Design review of a nanobody against a Cellvibrionales transporter

The target was a transporter from Cellvibrionales, possibly a single domain of it, with this sequence: MHIEYGRFLFILCLLPAAARGDGSSIDKVYHPYVEQLEWELEWRLTHADENPLTGTKGEQKHRFGLGRAVSEFVFIEGYLIAEDSAGENFDLAAYEFDFLWQLSEQGEYSLDYGLLLELEKTHNEDVWEFSTTLLLEREFGRFSGTANLGVEYEWGEGIQDEVETSLALQTRYRYSPRLEPAVELYTGEDTLGVGPVLLGMERLGPMKALRWEAGAIFGLDSDTADYTLRAVLEYEF

The starting nanobody had this sequence: QLQLVESGGGLVQAGGSMRLSCAASRNIFYAWTGWHRQAPGKQRELVAKITFDVTFYADSVKGRFTISRDNTKNTVYLQMNSLKVEDTAVYYCAAVYFMQTNGYWGQGTQVTVSS

All structures and binding effects described here were predicted by computation, and none was measured in a laboratory.

The first mutant carried Y30F in CDR1 of the binder, where the tyrosine had rested against target Q106 and E139. The bottom line on Y30F was far poorer predicted binding than the starting design, which remained the current lead. The mutant could not be placed reliably on the target, so it offered no new contacts to inspect. Because phenylalanine is tyrosine without the hydroxyl, the likely inference was that this polar patch of the target needed a polar tip on the ring.

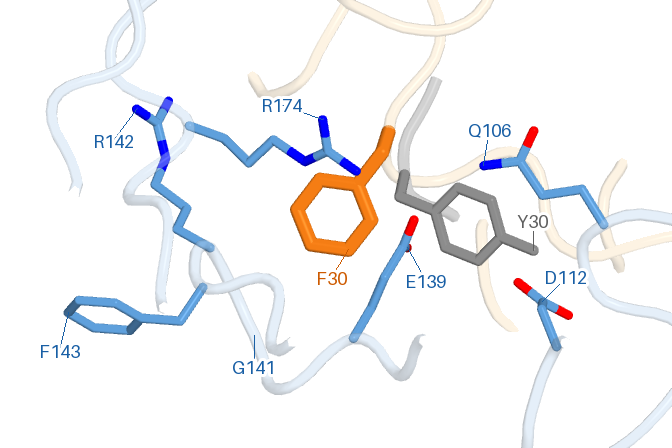
Y30F is shown near target Q106, E139 and R174, with the old side chain in gray, the new one in orange and target residues in blue. These views use one predicted model apiece and draw its polar contacts as dashes; the text counts only contacts that most of the models share.

R26K, also in CDR1, replaced a binder arginine that had formed a salt bridge with target E105. The binder with R26K was expected to bind less avidly than the current lead, and the mutation was dropped. No dependable bound arrangement emerged. Lysine kept the positive charge, so charge alone seemed insufficient here, and the broad, flat end of arginine may have offered a contact surface that a small amine could not.

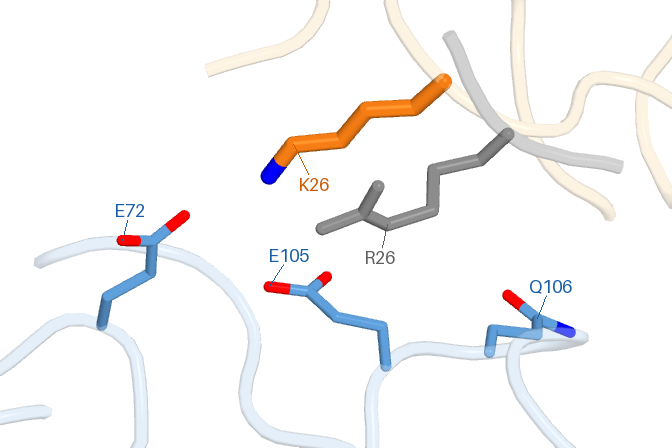
R26K is shown with target E72, E105 and Q106.

Q100S shortened a CDR3 residue that had lain against target E35, hydrogen bonded to Q106 and used its backbone to bond to R203. Compared with the current lead, Q100S produced tighter predicted binding and was carried forward. The serine kept the backbone bond to R203 and made a hydrogen bond to E35. Nearby, binder N102 gained a hydrogen bond to the backbone of target V34, while binder T101 lost its bonds to target R211 and E236. A short hydroxyl side chain probably suited the E35 carboxylate and let the loop settle differently, although the contacts showed losses as well as gains.

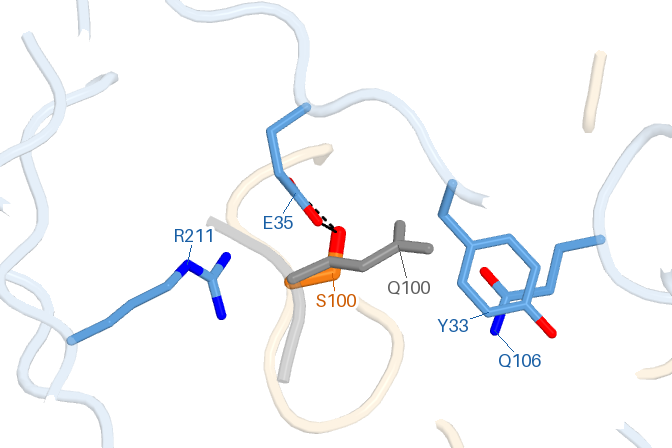
Q100S is shown with target Y33, E35, Q106 and R211.

R26Y changed the CDR1 arginine, which in the current lead paired with target E105 and also leaned on G107 and E108. The net result of R26Y was improved predicted binding, and this mutant became the current lead. The tyrosine gave up the salt bridge but covered the same target residues. Binder N27 now met target G107 and formed a backbone-to-backbone hydrogen bond with it, and binder Y30 moved its hydrogen bond from target Q106 to the G107 backbone. Binder F29 and Y30 lost contact with target G141 and R174, respectively. A flat ring plausibly seated CDR1 better on this glycine-containing loop, a preference for shape over charge that also fitted the lysine result.

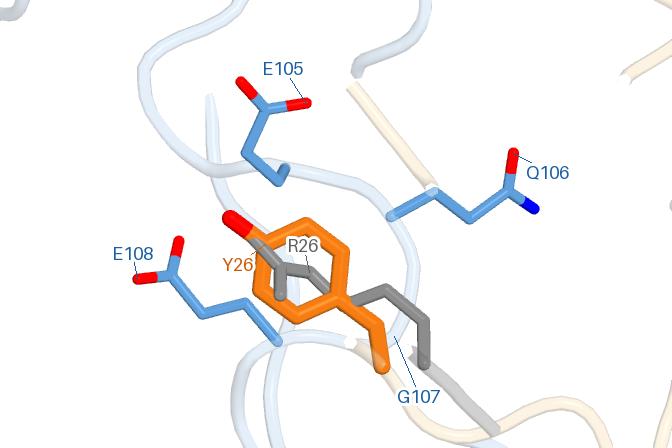
R26Y is shown with target E105, Q106, G107 and E108.

Y30W enlarged the binder's CDR1 ring that had hydrogen bonded to the backbone of target G107 and pressed against E139. With Y30W, the binder was predicted to hold the target less avidly than the current lead, so tyrosine stayed. Tryptophan still touched G107 and E139, but the hydrogen bond was gone. Together with Y30F, this suggested that the position depended on a well-placed hydroxyl, which extra aromatic surface did not replace.

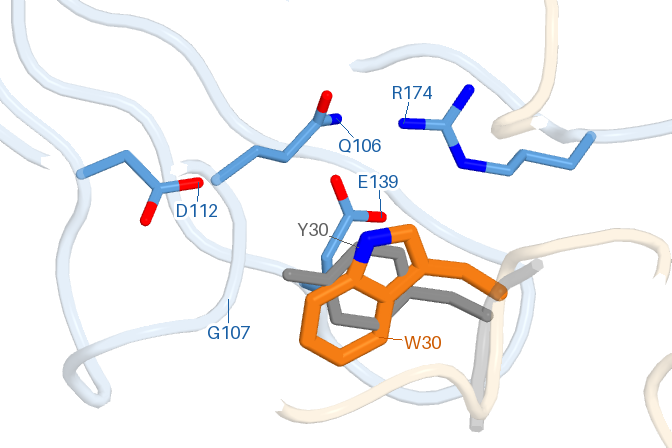
Y30W is shown with target Q106, G107 and E139.

F98Q+S100N altered two CDR3 positions at once. Binder F98 had lain across target R174, S176 and P177, and binder S100 had hydrogen bonded to target E35. Set against the current lead, the pair gave much looser predicted binding, and neither mutation was kept. The modelled complex was too uncertain to read contacts from. Glutamine may have sacrificed nonpolar packing, and asparagine may have fitted E35 less well than serine, but their effects could not be separated.

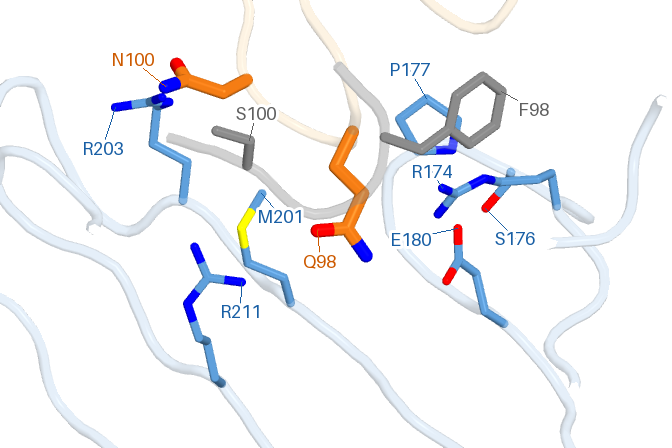
F98Q+S100N is laid onto the earlier design's pose, with target R174, S176, P177, R203 and R211.

Y97D put an aspartate in place of the CDR3 tyrosine that had rested on target Q106 and hydrogen bonded to its backbone. The bottom line on Y97D was much poorer computed binding, and the current lead stood. The mutant found no convincing position on the target. Aspartate was probably too short to reproduce the tyrosine's interactions, and it brought a negative charge toward a target loop that already carried E105 and E108.

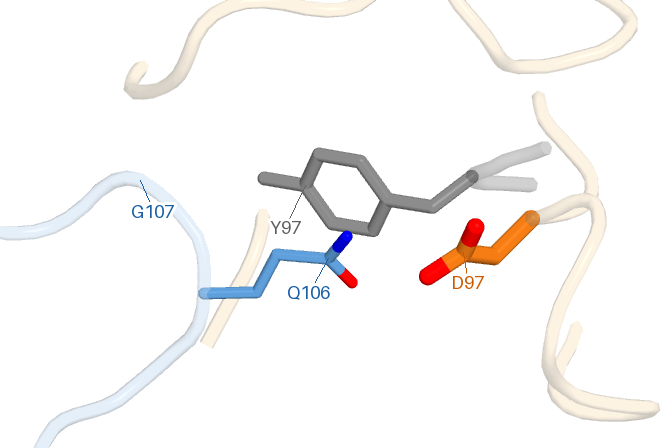
Y97D is shown with target Q106 and G107.

F98L exchanged the CDR3 ring that covered target R174, S176 and P177 for a branched aliphatic side chain. The binder with F98L was expected to bind about as avidly as the current lead, which kept its phenylalanine. Leucine reached R174 and P177 but not S176. Elsewhere, binder F29 regained contact with target G141, and binder T101 stopped packing against target R203. Aromaticity therefore appeared dispensable, provided that a hydrophobic group still lay against the proline and arginine.

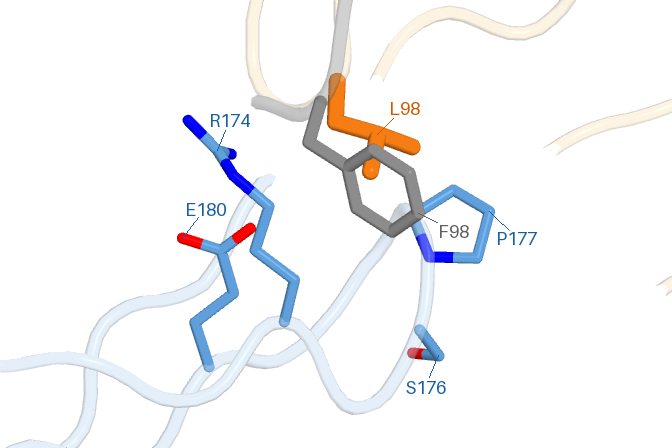
F98L is shown with target R174, S176, P177 and E180.

Y26R+F98W restored arginine in CDR1 and enlarged the CDR3 ring. Binder Y26 had covered target E105, G107 and E108, while binder F98 had touched target R174, S176 and P177. Relative to the current lead, the combination produced looser modelled binding and was set aside. The arginine contacted G107 and formed a salt bridge with E108, and the tryptophan added target Y175 to the phenylalanine's contacts. However, binder N27 lost its backbone bond and packing with target G107, and binder F52 lost target G141. The earlier comparison of arginine and tyrosine made Y26R a plausible cause, leaving the effect of F98W alone unknown.

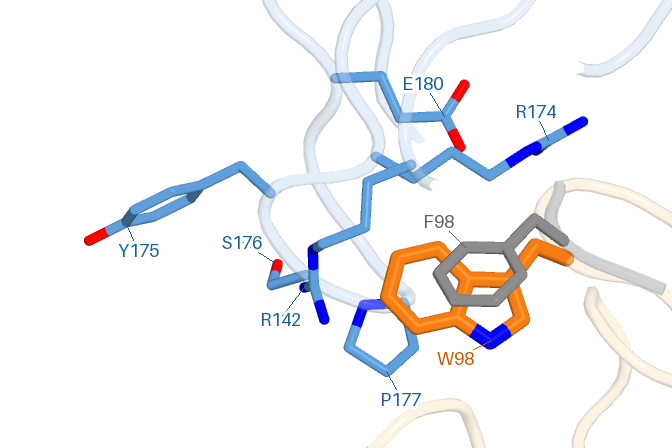
F98W is shown with target R174, Y175, S176 and P177.

W32E+F52D replaced two binder aromatics with acids. W32 in CDR1 had sat against target P177, and F52 in CDR2 against target G141, R142 and R174. The net result was far poorer predicted binding, so the current lead was unchanged. No trustworthy complex was obtained. Although the target arginines might seem natural partners for acids, any attraction apparently failed to make up for the lost packing. This mutant alone could not show which mutation was responsible.

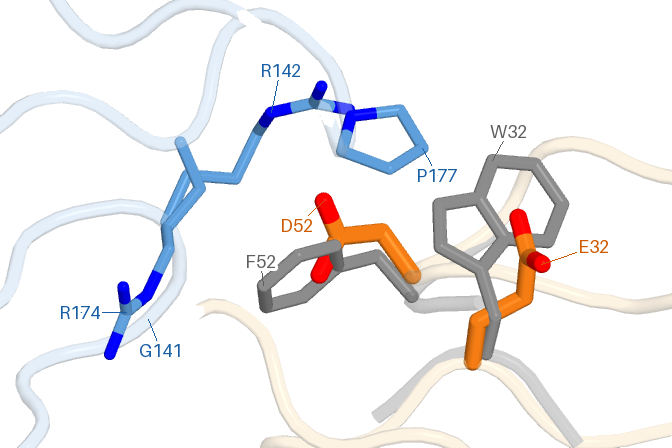
W32E+F52D is laid onto the earlier design's pose, with target G141, R142, R174 and P177.

T101F introduced a ring into CDR3. The binder's threonine had hydrogen bonded to target E35, made backbone bonds to E35 and R203, and nestled against L37, M201 and R203. The T101F binder was predicted to bind less avidly than the current lead and was not taken further. Phenylalanine retained the packing and the backbone bond to E35 and extended to target P206 and M207, while binder Q1 gained a hydrogen bond to target E72. The side-chain bond to E35 and the backbone bond to R203 disappeared, and these were probably worth more than the added nonpolar contact.

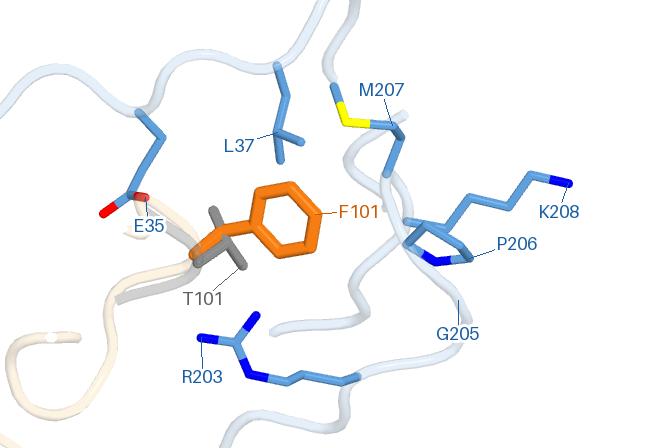
T101F is shown with target E35, L37, R203, P206 and M207.

M99K placed a charge on the CDR3 residue that had fitted against target R178, E180, L199, G200 and M201, with its backbone bonded to R211. Compared with the current lead, M99K produced far looser predicted binding, and methionine was retained. The mutant's placement was too doubtful to assign contacts. Lysine could in principle have paired with E180, but the stretch from L199 to M201 likely favored an uncharged side chain, since shielding a charged amine from water is costly.

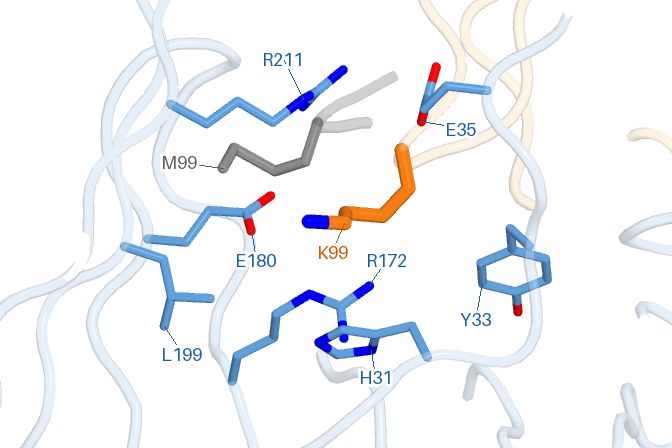
M99K is shown with target E35, R172, E180, L199 and R211.

W32E+V96S combined a change to the CDR1 tryptophan beside target P177 with a change to a CDR3 valine that had made no consistent contact with the target. The bottom line on W32E+V96S was improved predicted binding, and both mutations entered the current lead. Glutamate still rested on P177, and serine only grazed target R203. Binder M99 gained a backbone-to-backbone hydrogen bond with P177, while binder F52 and T101 lost contact with target G141 and L37, respectively. CDR3 may have shifted favorably, but the contacts did not clearly explain the gain, and neither mutation could be credited alone. Since W32E was tolerated here, F52D became the likelier source of the earlier loss.

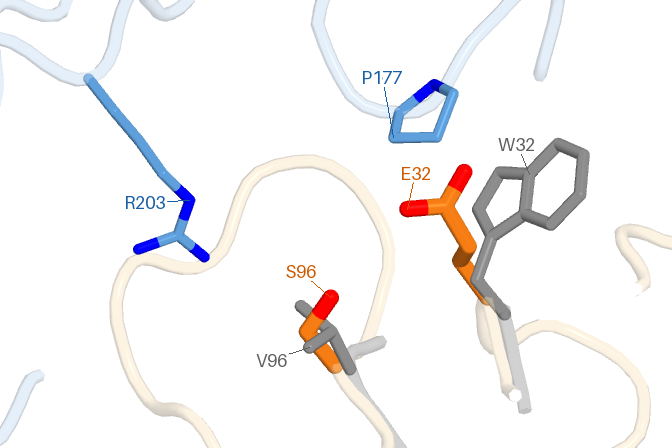
W32E+V96S is shown with target P177 and R203.

G103D added an acidic side chain to a CDR3 glycine that had no lasting contact with the target. The binder with G103D was expected to bind more avidly than the current lead, and the mutation was kept. The aspartate formed a salt bridge with target R203. Binder T101 also recovered its contact with target L37, while binder N102 lost a backbone bond to target E35. The new charge pair was the likely reason for the gain, as it engaged the arginine without removing an existing side chain.

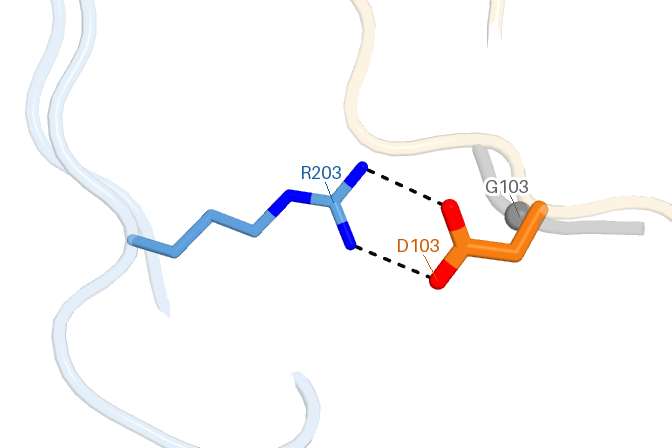
G103D is shown with target R203.

The best design overall carried R26Y+W32E+V96S+Q100S+G103D. It was predicted to bind far better than the starting nanobody, and its interface was modelled with confidence. Its sequence was: QLQLVESGGGLVQAGGSMRLSCAASYNIFYAETGWHRQAPGKQRELVAKITFDVTFYADSVKGRFTISRDNTKNTVYLQMNSLKVEDTAVYYCAASYFMSTNDYWGQGTQVTVSS

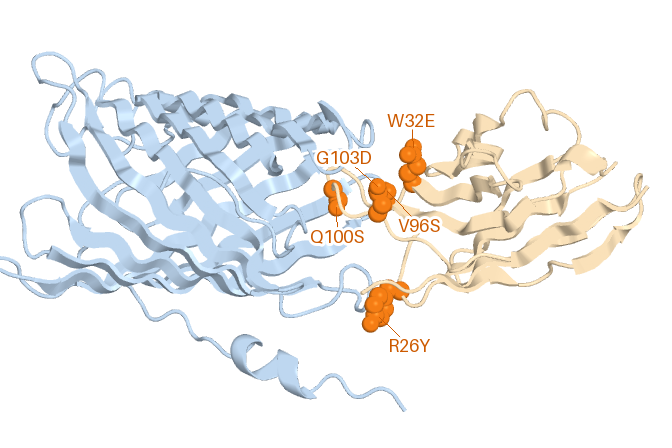
The whole final complex is shown with the target in pale blue, the binder in pale orange and the side chains that differ from the start as orange spheres.

Overall, the predictions favored a binder that met the target loop from E105 to E108 with tyrosines at positions 26, 30 and 97. Position 26 appeared to need a flat surface more than a positive charge, while Y30 and Y97 combined packing with hydrogen bonds to the target backbone. They also favored hydrophobic binder residues on the neighboring surface: F52 against target R142 and R174, phenylalanine or leucine at 98 against target R174 and P177, and M99 against target L199 to M201. Further along CDR3, the small hydroxyl side chains of S100 and T101 suited target E35, and D103 complemented target R203. Binder E32 and S96 were supported only as a pair.

The predictions argued against phenylalanine or tryptophan at binder position 30, basic residues at 26, aspartate at 97, lysine at 99 and a bulky ring at 101. F52D, F98Q and S100N also warranted caution, although each was tested only alongside another mutation. Added charge was most clearly favored where it reached an opposite charge on the target without displacing a side chain that already packed well.